Researcher: This site on a histidine kinase from Methylophilaceae mixes greasy helical surface with acidic and basic side chains. How does a 66-residue minibinder cover the hydrophobic parts while accommodating the charges?

The target sequence is MKTLQQVLSHKTHQGIISITPNRPVYDALVILAEYKIGALAVIKDGELVGIFSERDYAREVILKGRSSKTTPISDVMTEKVITGKPSDLVESAMSTMLEKRIRHLPVVENGKMLGMLSIGDILKETISYQQELIKQLESYIHS

The starting binder is MLSPEERRRLRARLRRRAGLILRRLRQFVIEDPDGPADRAEFRRHGIEVPEAIATAERWYRRLSRQ

Folding the sequences together gives this model.
Amino acid sequence: MKTLQQVLSHKTHQGIISITPNRPVYDALVILAEYKIGALAVIKDGELVGIFSERDYAREVILKGRSSKTTPISDVMTEKVITGKPSDLVESAMSTMLEKRIRHLPVVENGKMLGMLSIGDILKETISYQQELIKQLESYIHS
Amino acid sequence: MLSPEERRRLRARLRRRAGLILRRLRQFVIEDPDGPADRAEFRRHGIEVPEAIATAERWYRRLSRQ
């Protein structure tokens, strides 16, 4: 069973994709579109201070009639960020994300963000591992 | 080679994992108002949710019969 660090290591060659909280929502949307991702880490002075996601945009900007060009990310971002450790198991992270109803999990060690995993990343690994184990069991049953 | 008891324990563990995967797919996708967005995210990872659910159901049934 993989750790969060192992899943991160297979995901991308780029550094952490982030934005500062004083930038307008519009700038965040450009970044999300450019990298084809659903959420950004919000970092101030090297510290993770929030997450801004497509869901935050829909719920806090569009549905509330705010302008993306004038609304700072700090006004609409998710500030109570639940994080994982690199040594955490994928299966444990999936349970946490389901219970807390979160779709993105920053991975943090010693105050430093190492990357961020989506529920899609976690689910793909969970399904792949189950398939591997079942193939092993099936090989035994039919041998 | 696994003993009969080791095989039984492995099968039971895999059945529990299949049930957990199935419950989590249903809770995220069917029971959550954000299900359409979650389906898009899963599709970016090569996961078609109805197929994944059907697969997990097949795993659970097969592991329960033996």
């Amino acid at each position: 069973m993989k750790t969060l660090q192992q899943v991160l290591s297979h995901k991308t060659h780029q550094g952490i994709i982030s934005i500062t909280p004083n930038r307008p929502v519009y700038d965040a949307l450009v970044i999300l579109a450019e990298y084809k991702i659903g959420a950004l880490a919000v970092i101030k002075d090297g510290e993770l201070v929030g997450i801004f996601s497509e869901r935050d945009y829909a719920r806090e900007v569009i549905l509330k009639g705010r302008s993306s060009k004038t609304t700072p990310i700090s006004d609409v971002m998710t500030e109570k960020v639940i994080t994982g450790k690199p040594s955490d198991l994928v299966e444990s992270a999936m349970s946490t994300m389901l219970e807390k109803r979160i779709r993105h999990l920053p991975v943090v060690e010693n105050g430093k963000m190492l990357g961020m995993l989506s529920i899609g990343d976690i689910l793909k690994e969970t399904i792949s591992y189950q398939q591997e184990l079942i193939k092993q069991l099936e090989s035994y049953i039919h041998s | 080679m696994l003993s009969p008891e080791e095989r039984r324990r492995l099968r039971a563990r895999l059945r529990r994992r299949a049930g957990l995967i199935l419950r989590r797919l249903r809770q995220f996708v069917i029971e959550d108002p954000d299900g359409p967005a979650d389906r898009a995210e899963f599709r970016r990872h090569g996961i078609e949710v109805p197929e994944a659910i059907a697969t997990a159901e097949r795993w659970y049934r097969r592991l329960s019969r033996q």

Modeller: Initially, the binder's first helix lies across target L98, L123 and L137. An acidic loop faces target R55, R59, R101 and R103, the second helix covers target G120, and the third reaches target I134. All structures and binding effects here are computed estimates that await experimental testing.

Researcher: Does E41->Q + F42->E weaken or strengthen binding to the target?

Modeller: Neither; predicted binding is steady. Binder position 41 trades its hydrogen bond to target S118 for contact with target I37, while position 42 largely lets go of target I119, G120 and L123. The binder shifts and finds other contacts, which may compensate. The starting design remains the current lead.

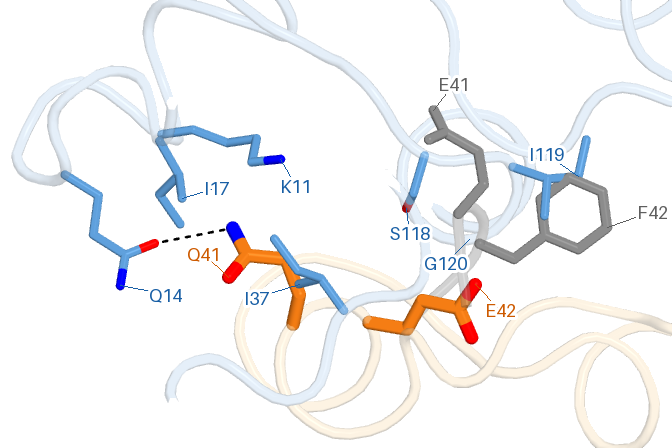
E41->Q + F42->E near target I37, S118, I119 and G120, with old side chains gray, new ones orange and target residues blue. Here and below, any dashes link polar atoms that lie close in one sampled model; the text follows the consensus of the predictions, so the two can differ.

Researcher: How would binding shift if the binder took on D38->A?

Modeller: It would likely weaken. Binder D38 forms a salt bridge with target R103, whereas alanine is uncharged and hardly reaches it. Losing that charge pair plausibly explains the decline in this setting, and the change is set aside.

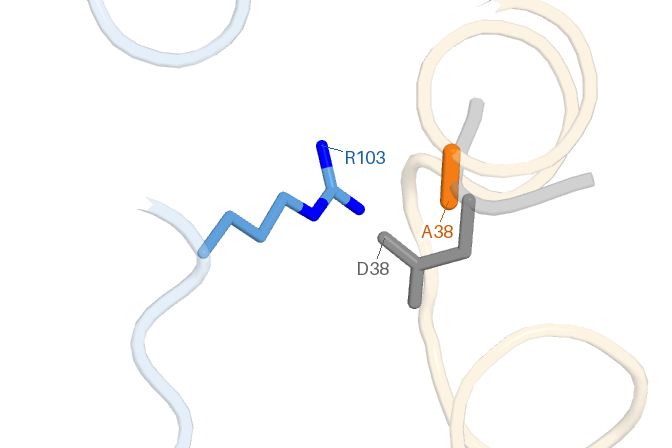
D38->A beside target R103.

Researcher: True or false: F28->W + W59->L would boost affinity.

Modeller: False; predicted affinity falls sharply. Binder F28 sits among target M97, L98, R103 and I119, and binder W59 covers target Q130, Q131 and I134. This design cannot be placed reliably on the target, so its contacts are unknown and neither change can be singled out.

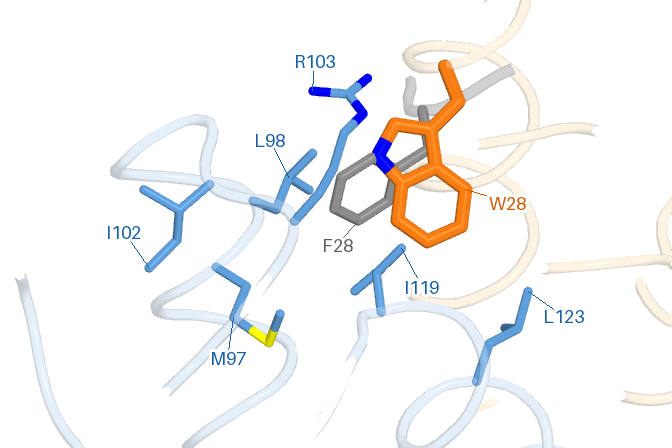
F28->W among target M97, L98, R103 and I119.

Researcher: Is the D32->Y + I47->V design a stronger binder?

Modeller: No, it is predicted to be weaker. Tyrosine hydrogen-bonds to the backbone of target M97 and I102 but gives up the loop aspartate's salt bridges to target R101 and R103. The shorter valine no longer reaches target I127. The binder also shifts, so the cost could have several sources.

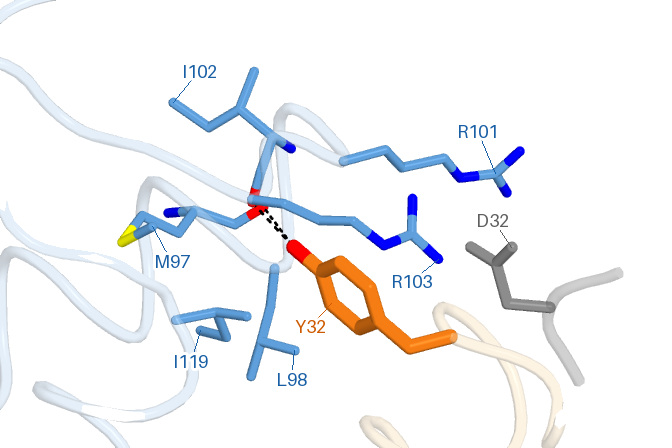
D32->Y near target M97, R101, I102 and R103.

Researcher: Does M1->G + A37->L + E41->D + H45->N weaken or strengthen binding?

Modeller: It greatly strengthens predicted binding, and this becomes the current lead. On the second helix, D41 keeps the hydrogen bond to target S118 and adds one to the backbone of target G120, which may suit the shorter acid. Binder N45 preserves histidine's bond to target D121. Binder G1 and L37 make no consistent contact, though no change is isolated here.

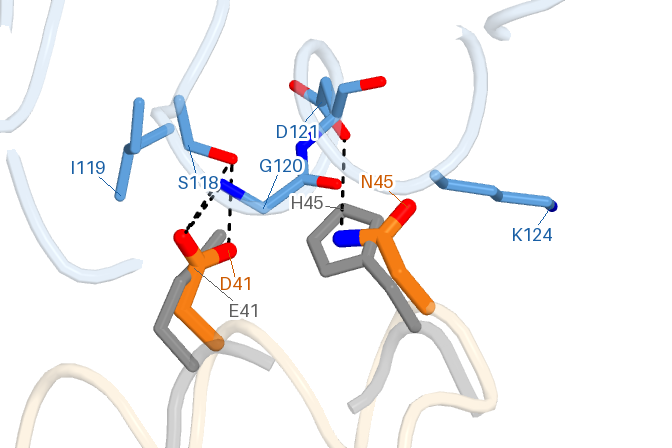
E41->D + H45->N beside target S118, G120, D121 and K124.

Researcher: What would happen to binding with R17->D + L37->N?

Modeller: It would probably weaken. From the first helix, R17 forms a salt bridge with target E91 and hydrogen bonds with target T126 and Q130. Aspartate loses these and brings negative charge toward an acidic neighbourhood, a possible penalty. Binder N37 touches target E54, with an effect that cannot be separated.

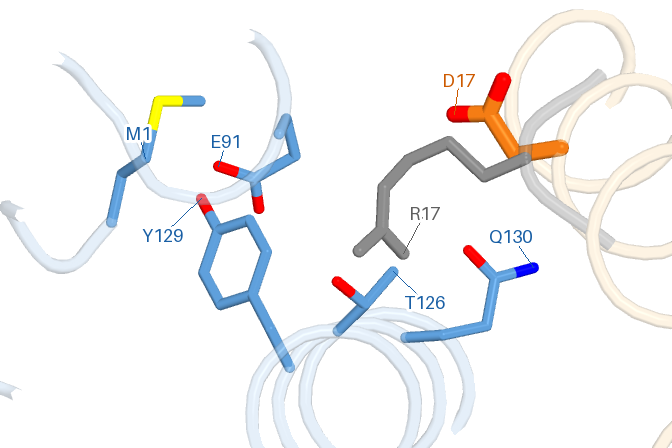
R17->D near target E91, T126 and Q130.

Researcher: True or false: R24->A would raise affinity.

Modeller: True, predicted affinity goes up, making this the current lead. Arginine at this first-helix position leans on target L98; alanine keeps that contact and also meets target L123. Binder Q27 gains a hydrogen bond to the backbone of target L98. Removing a long, charged side chain probably lets the helix settle against this hydrophobic patch.

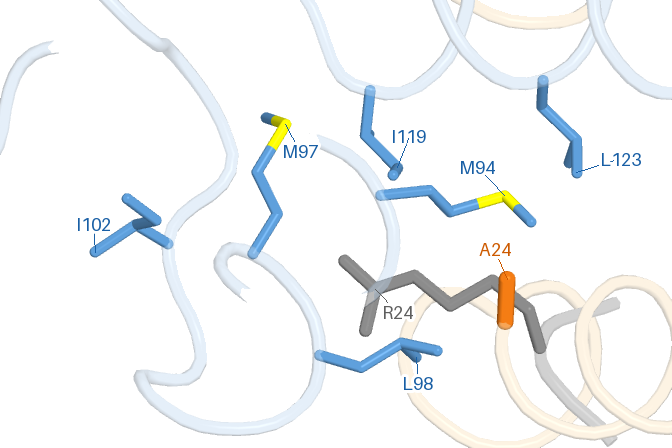
R24->A facing target M94, L98 and L123.

Researcher: Does the R23->M + D32->E + N45->D + R62->L design bind more strongly?

Modeller: No, its computed binding is weaker. Binder D45 lies near target D121, and binder D41 now approaches target E54 and loses its bonds to target S118 and G120, so repulsion between acids may contribute. Binder E32 switches salt bridges from target R55 and R103 to R101, binder M23 only grazes target L98, and binder L62 cannot pair with target E138.

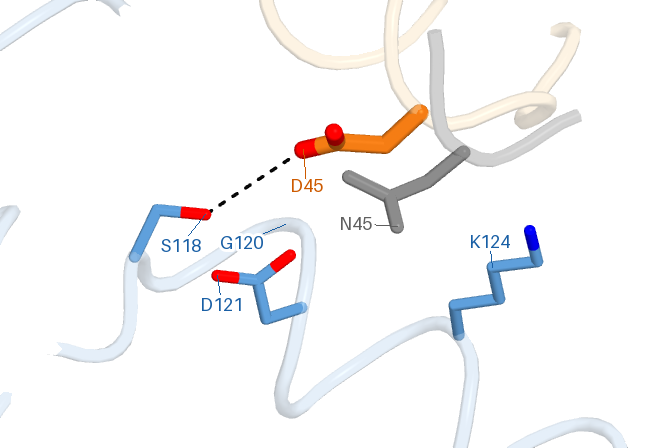
N45->D beside target S118, G120 and D121.

Researcher: Is binding weakened or strengthened by R13->E + D38->A?

Modeller: Strengthened, in the prediction, and both changes enter the current lead. Binder E13 just brushes target Y129 and L133, where arginine had no lasting contact. Binder A38 forfeits salt bridges to target R55 and R103, while binder D41 no longer sits close to the like charge of target D121. Since D38->A alone hurts the starting design, either R13->E or the altered surroundings may make the difference; the contacts don't settle it.

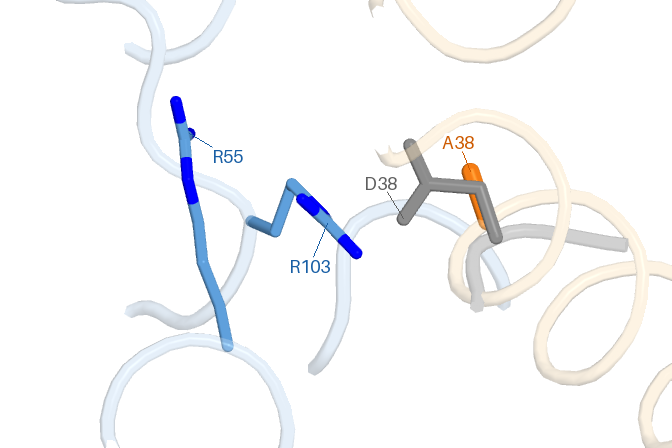
D38->A near target R55 and R103.

Researcher: How would binding respond to L2->F + I21->N + R23->W + D34->M?

Modeller: It would likely weaken. Binder N21 gains hydrogen bonds to target T126 and Q130 but loses isoleucine's packing against target I127. Binder M34 drops the salt bridges to target R55, R59 and R103. Binder W23 scarcely meets target L98, and binder F2 adds contact with target Q136. The gains apparently fail to repay the lost packing and charge pairing.

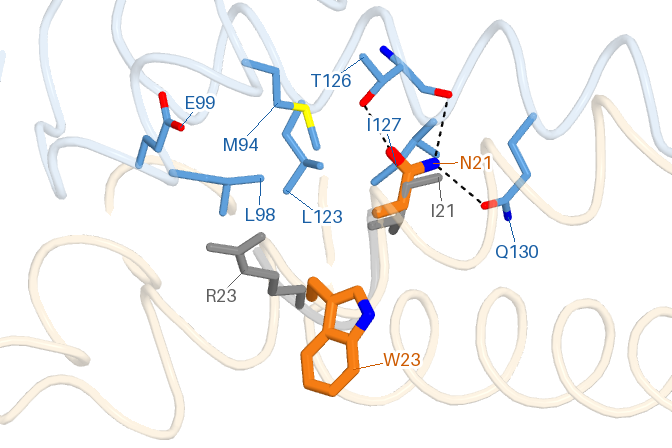
I21->N + R23->W near target L98, T126, I127 and Q130.

Researcher: True or false: R17->V + R23->K + D41->E + F42->Y would improve affinity.

Modeller: False; modelled affinity stays level, and the current lead stands. Binder V17 loses the salt bridge to target E91 but still rests against target Y129 and Q130. Binder K23 retains contact with target L98, binder E41 bonds only to target S118, and binder Y42 covers only target G120. A new hydrogen bond from binder E13 to target Y129 may offset some losses.

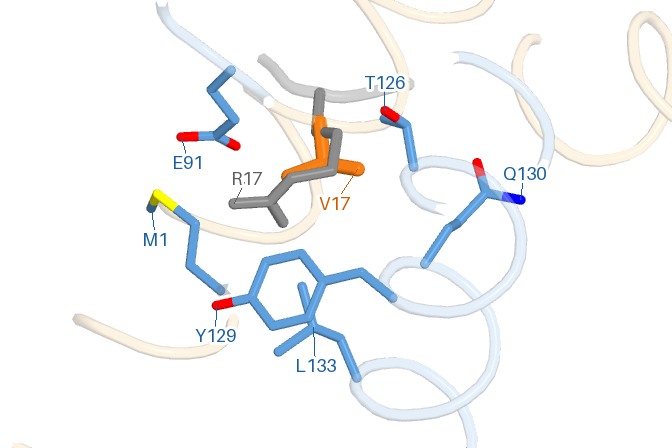
R17->V near target E91, Y129 and Q130.

Researcher: Is E13->D + L14->I + D41->V + F42->W a stronger binder?

Modeller: No, it is predicted to be far weaker. Neither V41 nor W42 holds a consistent contact, so this part of the binder's second helix loses target S118, I119, G120 and L123. That may be the main cost, although binder I14 also loses target L137. Binder position 13 remains marginal.

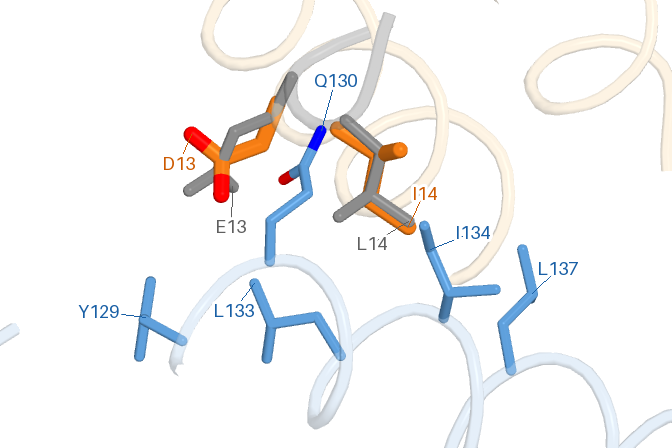
E13->D + L14->I beside target Q130, L133, I134 and L137.

Researcher: Does E48->D + Y60->I weaken or strengthen binding?

Modeller: Neither; computed binding holds steady. Binder position 48, in a loop, and position 60, in the third helix, have no lasting contact with the target before or after. The changes are not carried forward.

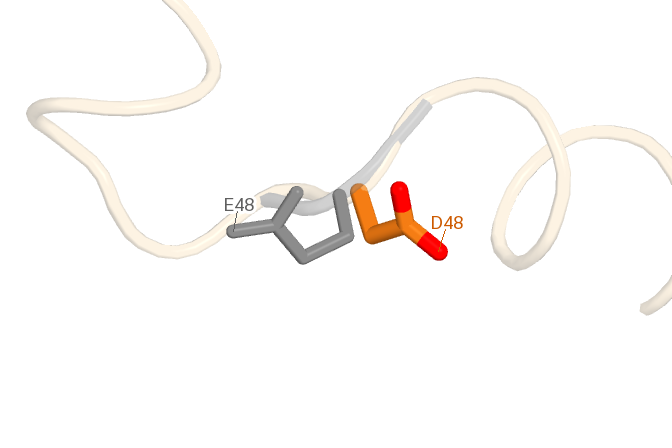
E48->D, with no target residue close enough to show.

Researcher: How would binding shift with R17->Y + L20->R + R23->L + L37->Y?

Modeller: It would probably weaken. Binder Y17 replaces the salt bridge to target E91 with a hydrogen bond. Binder R20 bonds to target E91 and S95 but abandons leucine's packing against target M94 and L98, perhaps a poor exchange on a greasy surface. Binder L23 still meets target L98, while binder Y37 keeps target E54 and loses target R55.

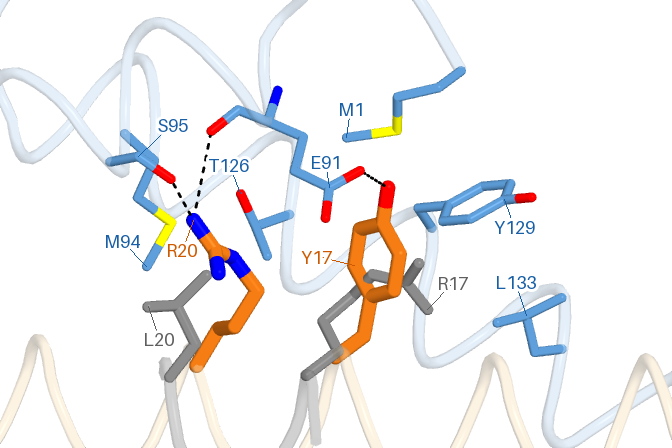
R17->Y + L20->R near target E91, M94, S95 and Y129.

Researcher: True or false: R62->E + Q66->E would boost affinity.

Modeller: False; expected affinity stays level, so the current lead is unchanged. Reversing the charge at binder position 62 removes its salt bridge to target E138, suggesting that this pair contributes little. The binder's terminal position 66 has no regular partner either way.

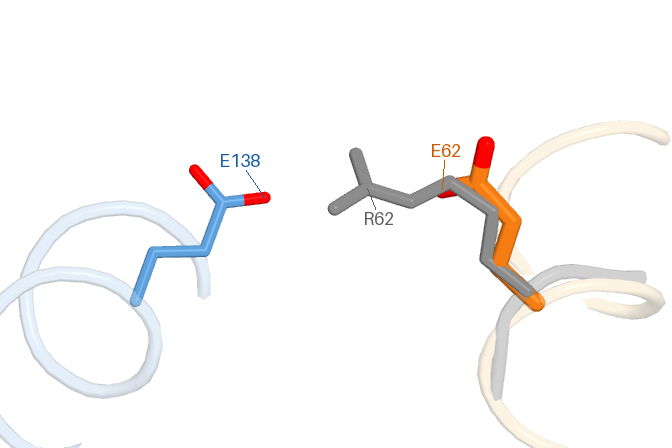
R62->E near target E138.

Researcher: Does Y60->I alone make a stronger binder?

Modeller: No, it is predicted to bind about as well and is not kept. Neither side chain engages the target consistently, which probably explains why this third-helix position tolerates the swap.

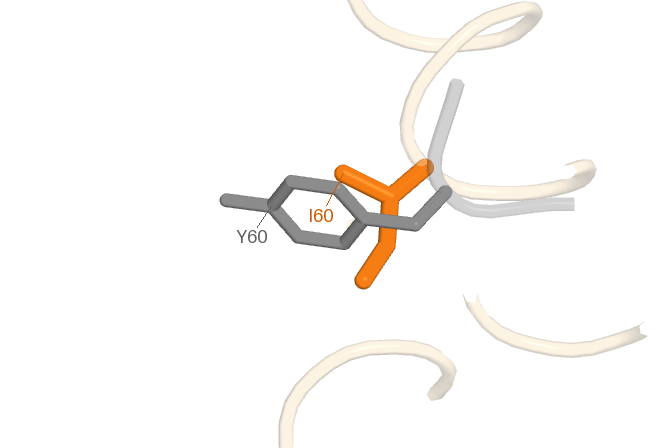
Y60->I, with no target residue near enough to draw.

Researcher: Does L10->R weaken or strengthen binding?

Modeller: Neither, according to the prediction, and leucine stays. Binder L10 rests against target L137, whereas arginine only skims target L137 and Y140. This contact near the start of the first helix seems dispensable, perhaps because binder L14 also covers target L137.

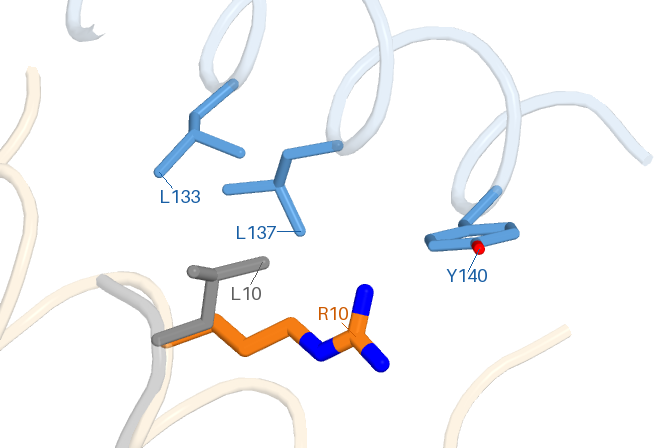
L10->R beside target L133, L137 and Y140.

Researcher: How would binding move with E13->D + I21->A + F28->V + I47->V?

Modeller: It would likely weaken a great deal. Binder F28 spans target M97, L98, R101, I102, R103 and I119, but valine reaches only the last. Binder A21 loses nearly all of isoleucine's packing, binder V47 loses target L123, and binder D13 stays peripheral. Shrinking these hydrophobic side chains together probably leaves the centre of the interface underfilled.

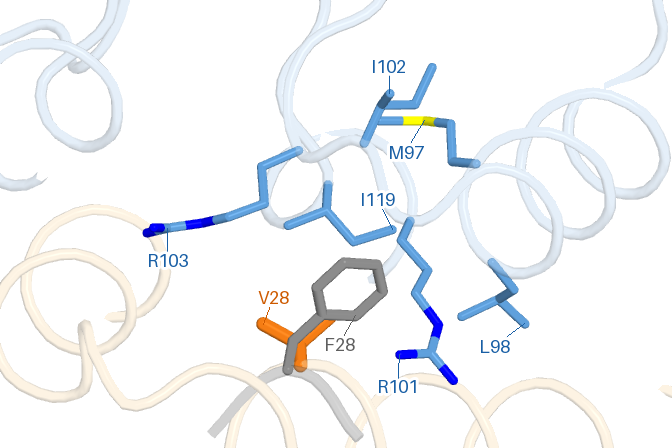
F28->V among target M97, L98, R103 and I119.

Researcher: True or false: L20->I + A24->Y + D32->T + L37->K would increase affinity.

Modeller: False; predicted affinity drops steeply. Binder Y24 reaches beyond alanine's contact with target L98 to target M94, I119 and L123, yet binder I20 loses most of leucine's packing and binder R16 loses its salt bridge to target E91. The bulky ring may prop the helix away. Binder K37 gains a salt bridge to target E54, and binder position 32 loses only a glancing contact.

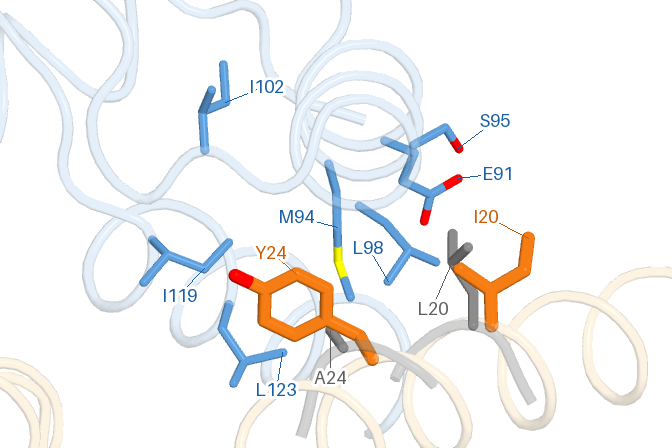
L20->I + A24->Y near target E91, M94, L98 and L123.

Researcher: Which design comes out best overall?

Modeller: The one carrying M1->G + R13->E + R24->A + A37->L + D38->A + E41->D + H45->N. It is predicted to bind far better than the start, with a confidently modelled interface.

Its sequence is GLSPEERRRLRAELRRRAGLILRALRQFVIEDPDGPLARADFRRNGIEVPEAIATAERWYRRLSRQ

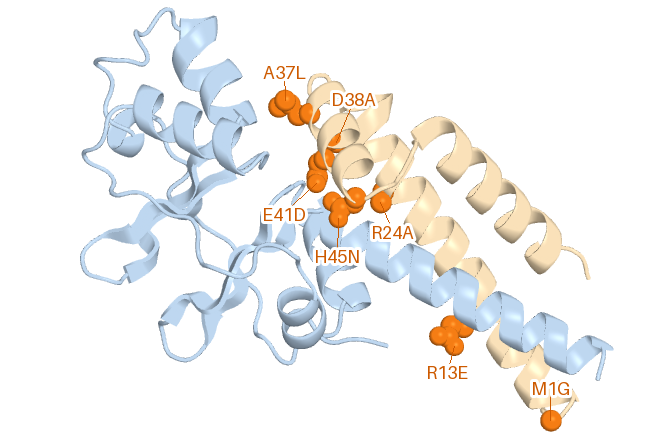
The final complex, with the target pale blue, the binder pale orange and side chains that differ from the start as orange spheres.

Researcher: What does this target want from a binder?

Modeller: The predictions favor a closely fitted hydrophobic face, with binder L14, L20, I21 and F28 on the first helix, supported by I47 and W59. The clearest single-change gain is at binder position 24, where alanine suits the patch around target L98 better than arginine does.

Around that face, they favor binder D34 among the target's arginines, D41 bonding to target S118 and the G120 backbone, and neutral N45 near target D121. Most of these preferences are inferred from grouped changes. Binder positions 10, 48, 60, 62 and 66 look tolerant, and position 17 accepts valine in one combination. The acid at binder position 38 helps initially but is absent from the best design.

The predictions argue against shrinking the central hydrophobic residues together, adding bulk at binder position 24, placing acids at binder positions 17 or 45, or losing the contacts of binder positions 41 and 42 altogether. Extra hydrogen bonds seem a poor bargain here when they cost hydrophobic fit.